# Side-chain choices for a minibinder against a cupin protein

A phenylalanine on a strand marks this site on a cupin domain-containing protein from Actinomycetota, with other hydrophobic side chains and several arginines nearby.

Target sequence: MSRPVVVVEPGQGHRFGNVEFLARTTDTPFFNLGIVTLGPGQGVERHVHRAEDDSFLVLDGTLSVTLGEDGREVAAGAGTFVLIPDGTPHAIVNNGATDVRILNIHAPGGFDRRIGLR

Starting binder, 67 residues: QDFKFTDDPKESVEEFEEYLKEMAEKSTNPEKRKLAENFLEMMKKGMSDEEVIYWAESFLIFISLLD

This is the structural model for those sequences.
């Protein structure tokens, strides 16, 4: 029962809201991977994940990231990778004037199911 | 409407269920309605209180991005 190889051409992922999923729980149990677009002023308020790592690579723009209990701030420009282990509080926001795009990875899989996608 | 967990897991699950029902019935965003409907269906199939709370954390984060 091998899983099929997945090839996603640019822009051809499964879009839902501001996320273009490239690999979902139906493709692999090991992670969810998608491209997230944040317009000016958009972000995710301070939160923590349990039993999963959250990570992202900034593709375009500069993402403002707040990390950990101390609230360490990072301006993550294009090419910056951030790995946020489970249990670490964090927030992200686009304080810039143009869209920010990130490649986001949740590991292990299941994030898409927990938000209610089939 | 911002949902907040309480210190009582059973109370939190009951309140989250009502929050989902309101979203599935009243939200003007069809994506939100569908996600809420799916979550309610999963709860009916059997989820422990701890599972519901864990899943709800991811759900609430993602829902905030659909505004």
């Amino acid at each position: 029962m091998s899983r099929p190889v997945v090839v996603v051409e640019p822009g051809q992922g499964h879009r839902f809201g501001n996320v273009e999923f490239l690999a979902r729980t139906t493709d692999t149990p090991f992670f969810n991977l998608g491209i997230v677009t944040l317009g000016p002023g958009q972000g995710v308020e301070r939160h923590v994940h349990r039993a999963e790592d959250d990570s992202f690579l900034v593709l375009d723009g500069t993402l403002s990231v707040t990390l950990g209990e101390d609230g360490r701030e990072v301006a993550a420009g294009a090419g910056t990778f951030v790995l946020i282990p489970d249990g670490t509080p964090h927030a992200i926001v686009n304080n810039g004037a143009t869209d920010v795009r990130i490649l986001n990875i949740h590991a292990p899989g299941g994030f898409d199911r927990r938000i209610g996608l089939r | 409407q911002d949902f907040k967990f309480t210190d009582d897991p059973k109370e939190s699950v009951e309140e989250f269920e009502e929050y989902l029902k309101e979203m599935a019935e009243k939200s003007t965003n069809p994506e939100k309605r569908k996600l809420a409907e799916n979550f309610l269906e999963m709860m009916k199939k059997g989820m422990s209180d701890e599972e519901v709370i864990y899943w709800a954390e991811s759900f609430l984060i993602f829902i905030s991005l659909l505004d």

That phenylalanine is target F16, which the binder meets with helices 2 and 3. All structures and binding changes here are computed, not measured. Mutations are always in the binder, and each mutant is compared with the parent, the best design so far.

## 1. N38E+I53E

Does N38E+I53E make this a weaker binder?

Result: Yes, it is predicted to be far weaker. On helix 2, N38 hydrogen-bonds to target R118 and the G116 backbone, while I53 on helix 3 only grazes target R50. The mutant cannot be placed reliably. Glutamate lacks the amide's hydrogen-bond donor, a possible cause, though either mutation could be responsible.

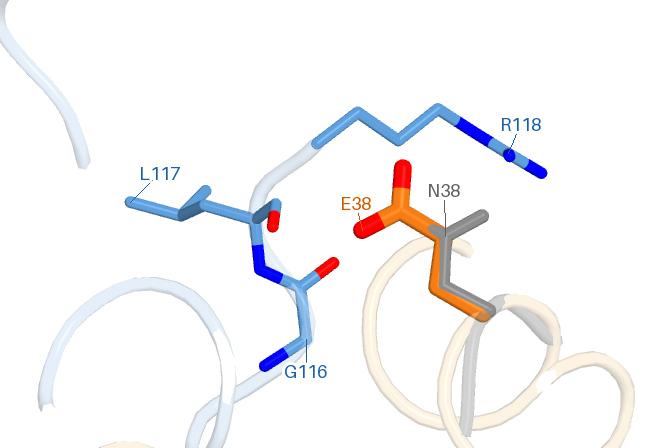
N38E overlaid on the parent's pose near target G116, L117 and R118, with the old side chain gray, the new one orange and target residues blue. Only one of the repeated predictions is pictured each time, with dashes for its possible hydrogen bonds; the text counts only contacts that most of the models share.

## 2. F62W

What does F62W do to the strength of the complex?

Result: It greatly weakens the modelled complex. F62, on helix 3, rests against target F16, V19 and I115. Tryptophan yields no dependable pose, suggesting that its larger ring fits this hydrophobic patch poorly.

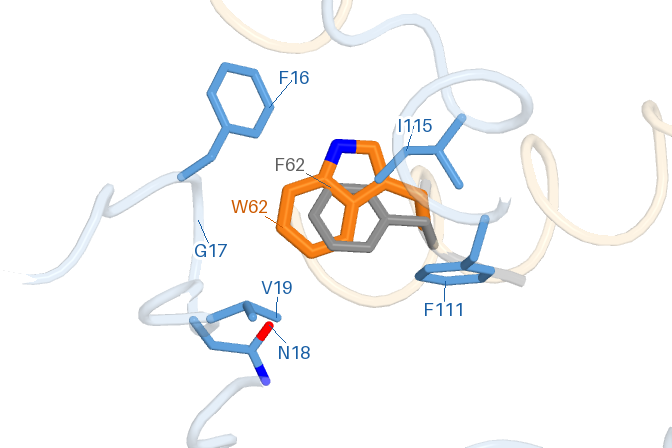
F62W overlaid on the parent's pose near target F16, V19, F111 and I115.

## 3. N38W+I53D

Is N38W+I53D bad news for binding?

Result: Yes, predicted binding is far worse, and the binder's position becomes uncertain. Tryptophan replaces the small amide that bonds to target G116 and R118, and aspartate is a poor helix former. Either could contribute.

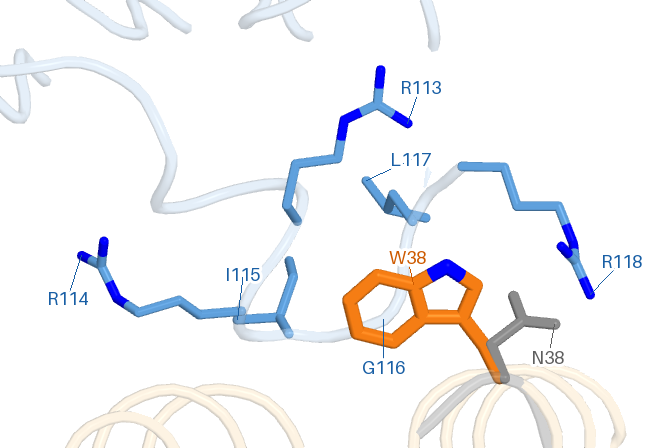
N38W overlaid on the parent's pose beside target R113 through R118.

## 4. K34V+D67N

Could K34V+D67N cost the binder some of its grip?

Result: No, the predicted grip tightens greatly. K34 on helix 2 holds a positive charge near target R118, whereas valine makes no lasting contact. At the binder's tail, N67 brushes target Q42, where D67 had no steady partner. Binder L65 loses contact with target N18. Relief of charge repulsion is a plausible reason for the gain, but neither mutation is tested alone. Both carry forward.

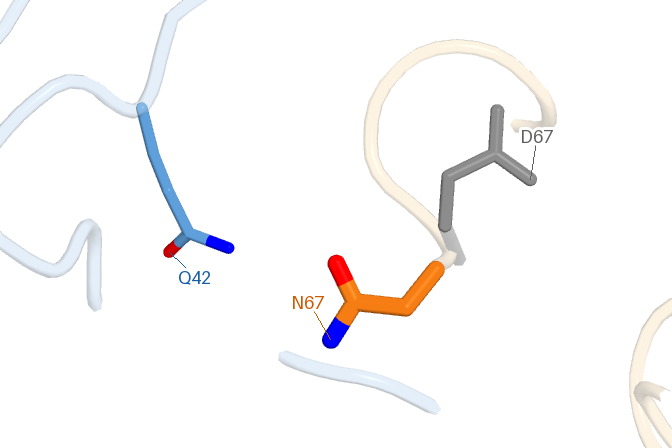
D67N beside target Q42.

## 5. E31Y

If we introduce E31Y, should we expect improvement?

Result: No, expect a steep decline. E31, on helix 2, lies against target F16 and hydrogen-bonds to the G17 backbone. The mutant has no reliable pose, so in this parent tyrosine apparently cannot make up for those contacts.

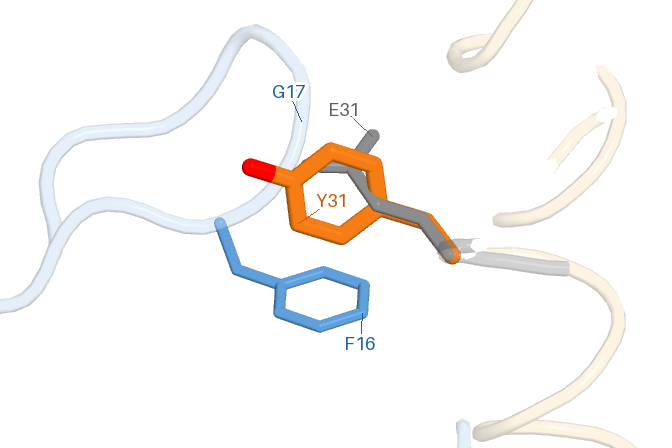
E31Y overlaid on the parent's pose near target F16 and G17.

## 6. L35W

Does L35W make this a weaker binder?

Result: Yes, far weaker in the prediction. L35 on helix 2 nestles against target F16, G116 and L117. No convincing pose emerges with tryptophan, perhaps because the space suits leucine's particular size and shape.

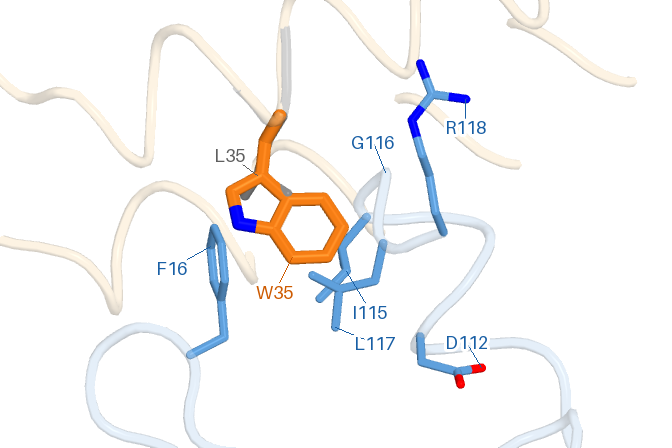
L35W overlaid on the parent's pose near target F16, G116 and L117.

## 7. S58Q+F62T

What does S58Q+F62T do to the strength of the complex?

Result: It sharply lowers the computed strength. On helix 3, S58 touches target F111 and hydrogen-bonds to R114, while F62 contacts target F16, V19, F111 and I115. The mutant's placement is unresolved. Losing the ring or lengthening the serine could each spoil the fit.

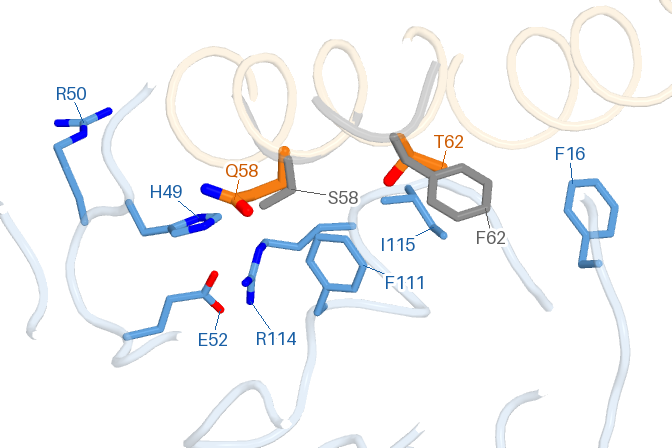
S58Q+F62T overlaid on the parent's pose near target F16, F111, R114 and I115.

## 8. L35F+I61L

Is L35F+I61L bad news for binding?

Result: Yes, predicted binding falls a long way. L35 sits by target F16, G116 and L117, and I61 on helix 3 meets target H47. Both replacements are hydrophobic, yet no trustworthy pose results. Shape probably matters at one or both positions.

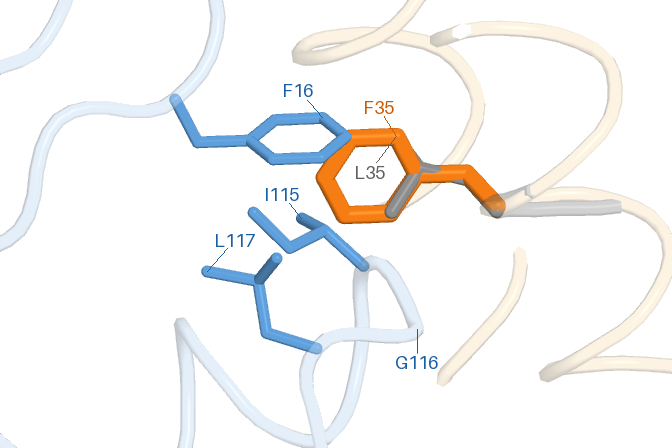
L35F overlaid on the parent's pose near target F16, I115, G116 and L117.

## 9. W55E

Could W55E cost the binder some of its grip?

Result: Yes, the modelled grip loosens greatly. W55 on helix 3 lies against target R113 and R114. Glutamate complements their charge but gives no settled pose, suggesting that a broad ring serves these arginines better.

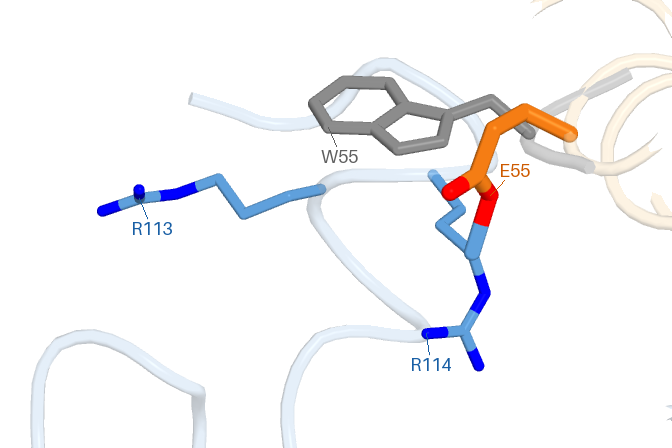
W55E with target R113 and R114.

## 10. L65T

If we introduce L65T, should we expect improvement?

Result: Yes, improvement is expected. L65, at the end of helix 3, leans on target V44, while threonine lightly touches target N18, G43 and V44. A smaller, more polar residue may suit this partly polar spot, though the contacts do not clearly explain the gain. L65T carries forward.

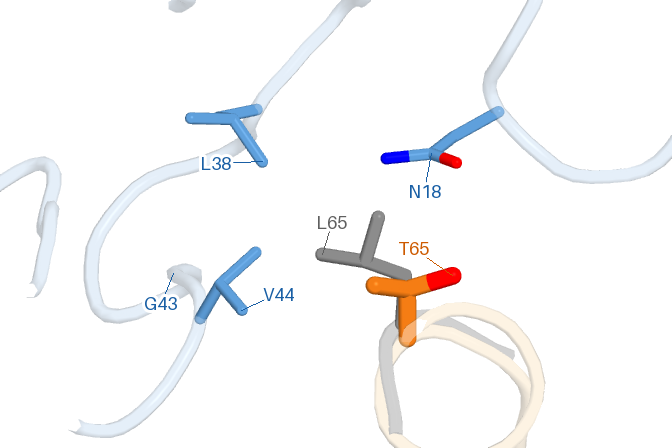
L65T with target N18, L38, G43 and V44.

## 11. L35N+W55Y

Does L35N+W55Y make this a weaker binder?

Result: Yes, it is computed to be much weaker, with no reliable placement. Asparagine puts a polar group where leucine meets target F16 and L117, and tyrosine offers target R113 and R114 a smaller ring. Their effects cannot be separated.

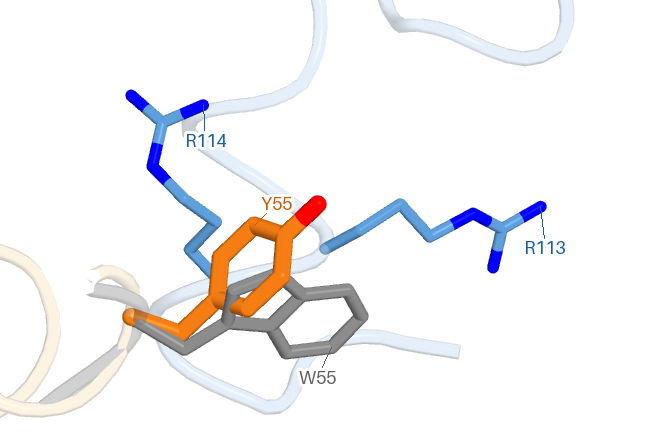
W55Y overlaid on the parent's pose near target R113 and R114.

## 12. E31Y

What does E31Y do to the complex now that the parent carries T65?

Result: It again greatly weakens predicted binding. The parent's E31 still contacts target F16 and G17, and the mutant's pose is again uncertain. The change on helix 3 does not alter the answer.

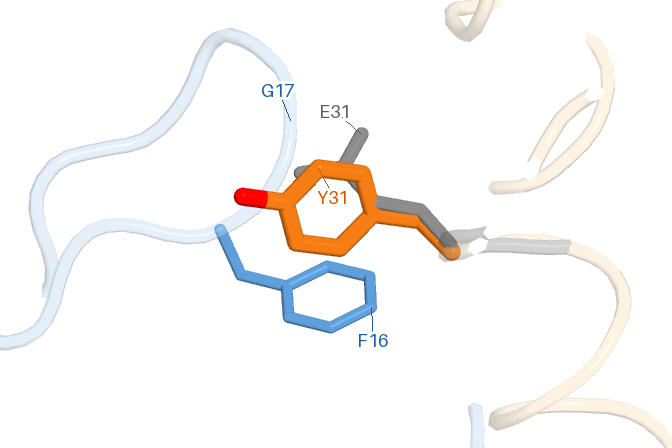
E31Y overlaid on the parent's pose beside target F16 and G17.

## 13. F62M

Is F62M bad news for binding?

Result: Yes, very bad news in the model. Methionine keeps contact with target F16 and I115 but loses V19 and F111. A flexible hydrophobic chain seems unable to cover the patch as the phenyl ring does.

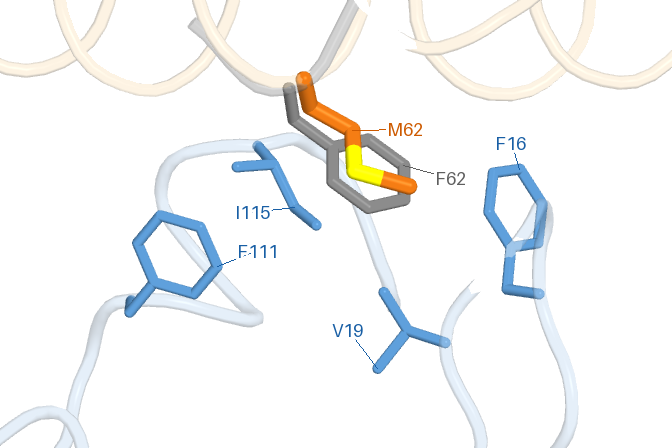
F62M with target F16, V19, F111 and I115.

## 14. V34E

Could V34E cost the binder some of its grip?

Result: No, the predicted grip stays about the same. Valine has no steady partner, while glutamate reaches target F16. The added contact brings no clear benefit, and the parent keeps V34.

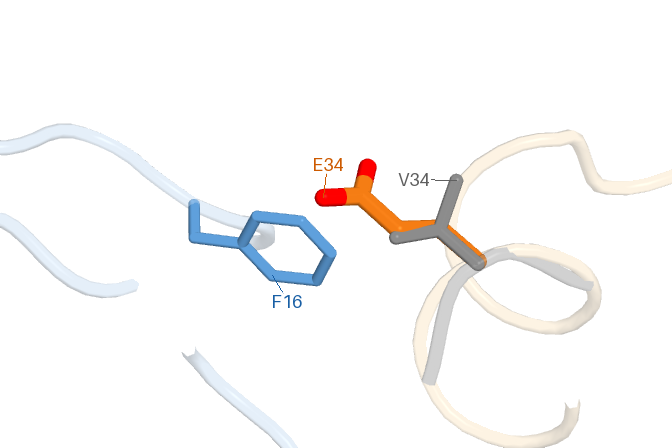
V34E beside target F16.

## 15. E31T

If we introduce E31T, should we expect improvement?

Result: No, expect a large decline. The mutant cannot be positioned with confidence. Short, branched threonine may fail to reach target F16 and G17 as glutamate does, and it is less comfortable in a helix.

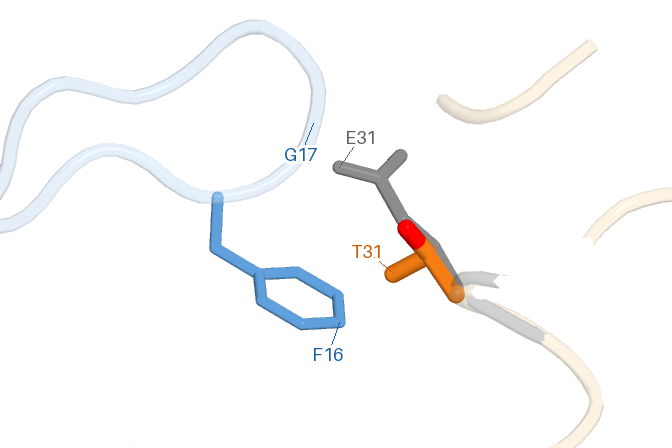
E31T overlaid on the parent's pose near target F16 and G17.

## 16. E31Y+V34E

Does E31Y+V34E make this a weaker binder?

Result: No, it is predicted to be stronger. Y31 gives up the backbone hydrogen bond but lies against target F16 and G17, and E34 also meets F16. Elsewhere, binder M42, I61 and F62 gain contacts with target G116, H49 and F21 respectively, while binder S58 loses its packing against target R114.

On this same parent, E31Y alone is far worse and V34E alone is neutral, so the gain belongs to the pair. Perhaps E34 restores a useful negative charge that E31Y removes. Both carry forward.

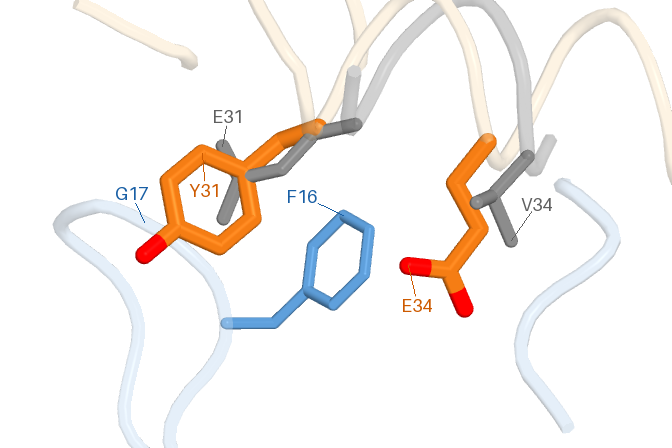
E31Y+V34E with target F16 and G17.

## 17. L35V+F59L

What does L35V+F59L do to the strength of the complex?

Result: It weakens the modelled complex. V35 keeps target F16 but loses G116 and L117, while position 59 on helix 3 still touches target I115. New contacts from binder S58 to target R114 and binder S64 to the target E45 backbone do not compensate. Valine's shorter reach is a plausible cause, but F59L may contribute.

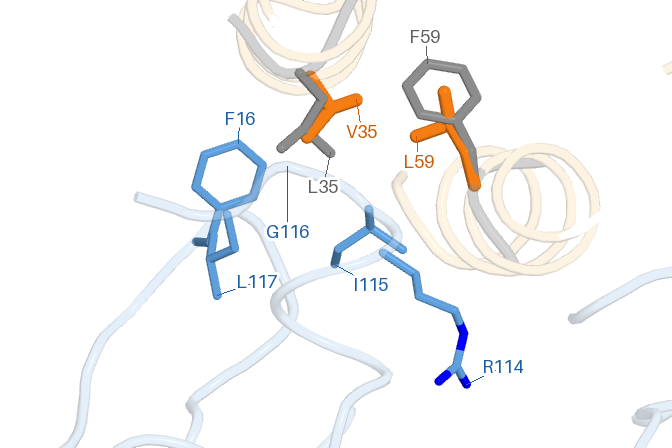
L35V+F59L with target F16, I115, G116 and L117.

## 18. Y54Q+F62S

Is Y54Q+F62S bad news for binding?

Result: Yes, computed binding is far worse. Y54 on helix 3 rests on target R50 and R114 and hydrogen-bonds to the R50 backbone; glutamine retains none of this. S62 keeps only target I115 from the hydrophobic patch. Binder M42, T65 and L66 also lose contacts, though S58 regains packing against target R114. Both missing rings may contribute.

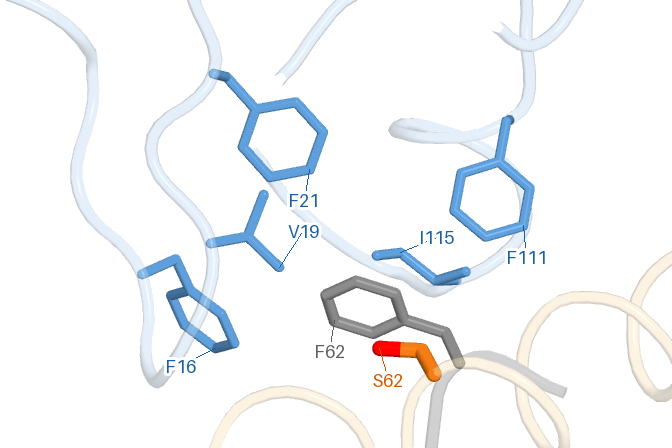
F62S with target F16, V19, F21, F111 and I115.

## 19. N38Y

Could N38Y cost the binder some of its grip?

Result: Yes, the predicted grip loosens greatly. Tyrosine lies along target G116, L117 and R118 but forms none of asparagine's hydrogen bonds. Binder M42, F62 and T65 lose links to target G116, F21 and N18 respectively, while binder S58 regains packing against target R114. Added bulk appears a poor substitute for well-placed hydrogen bonds.

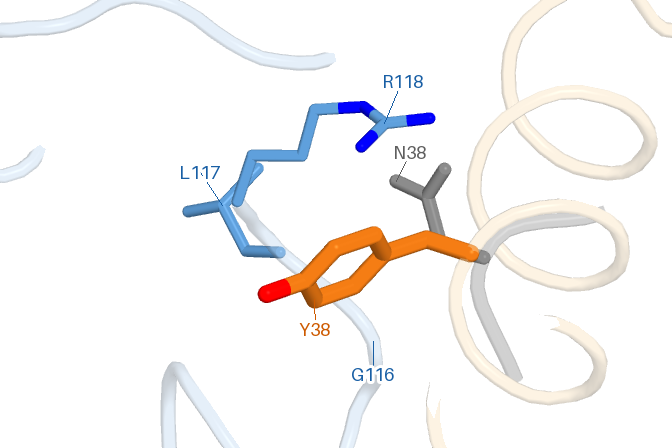
N38Y with target G116, L117 and R118.

## What this target wants from a binder

The best design is mutant 16. It differs from the start by E31Y+K34E+L65T+D67N and is predicted to bind far better.

Final sequence: QDFKFTDDPKESVEEFEEYLKEMAEKSTNPYKRELAENFLEMMKKGMSDEEVIYWAESFLIFISTLN

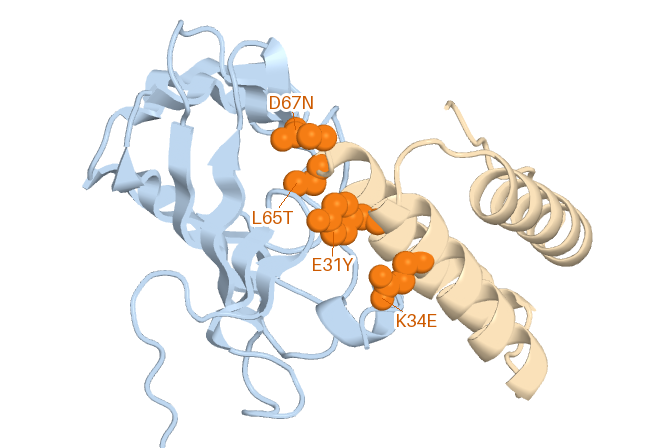
The final complex, with the target pale blue, the binder pale orange and side chains that differ from the start as orange spheres.

The predictions favor a closely fitted hydrophobic center. Binder F62 covers target F16, V19, F21, F111 and I115, and neither tryptophan nor methionine replaces it. Binder L35 spans target F16, G116 and L117. Every mutant that changes it fares worse, although only L35W is tested alone.

Toward the target's arginines, they favor a small amide at binder position 38, bonding to target G116 and R118, and tryptophan at 55 against target R113 and R114. Binder Y54, S58, F59 and I61 seem worth keeping, though they change only in pairs. Salt bridges from binder E41 to target R118 and binder E57 to target R50 persist but are untested.

At the edges, the predictions favor threonine at binder position 65, and removal of lysine at 34 together with asparagine at 67. Tyrosine at 31 helps only alongside glutamate at 34. They argue against resizing the central side chains, against trading W55 for a negative charge, and probably against placing a positive charge beside target R118.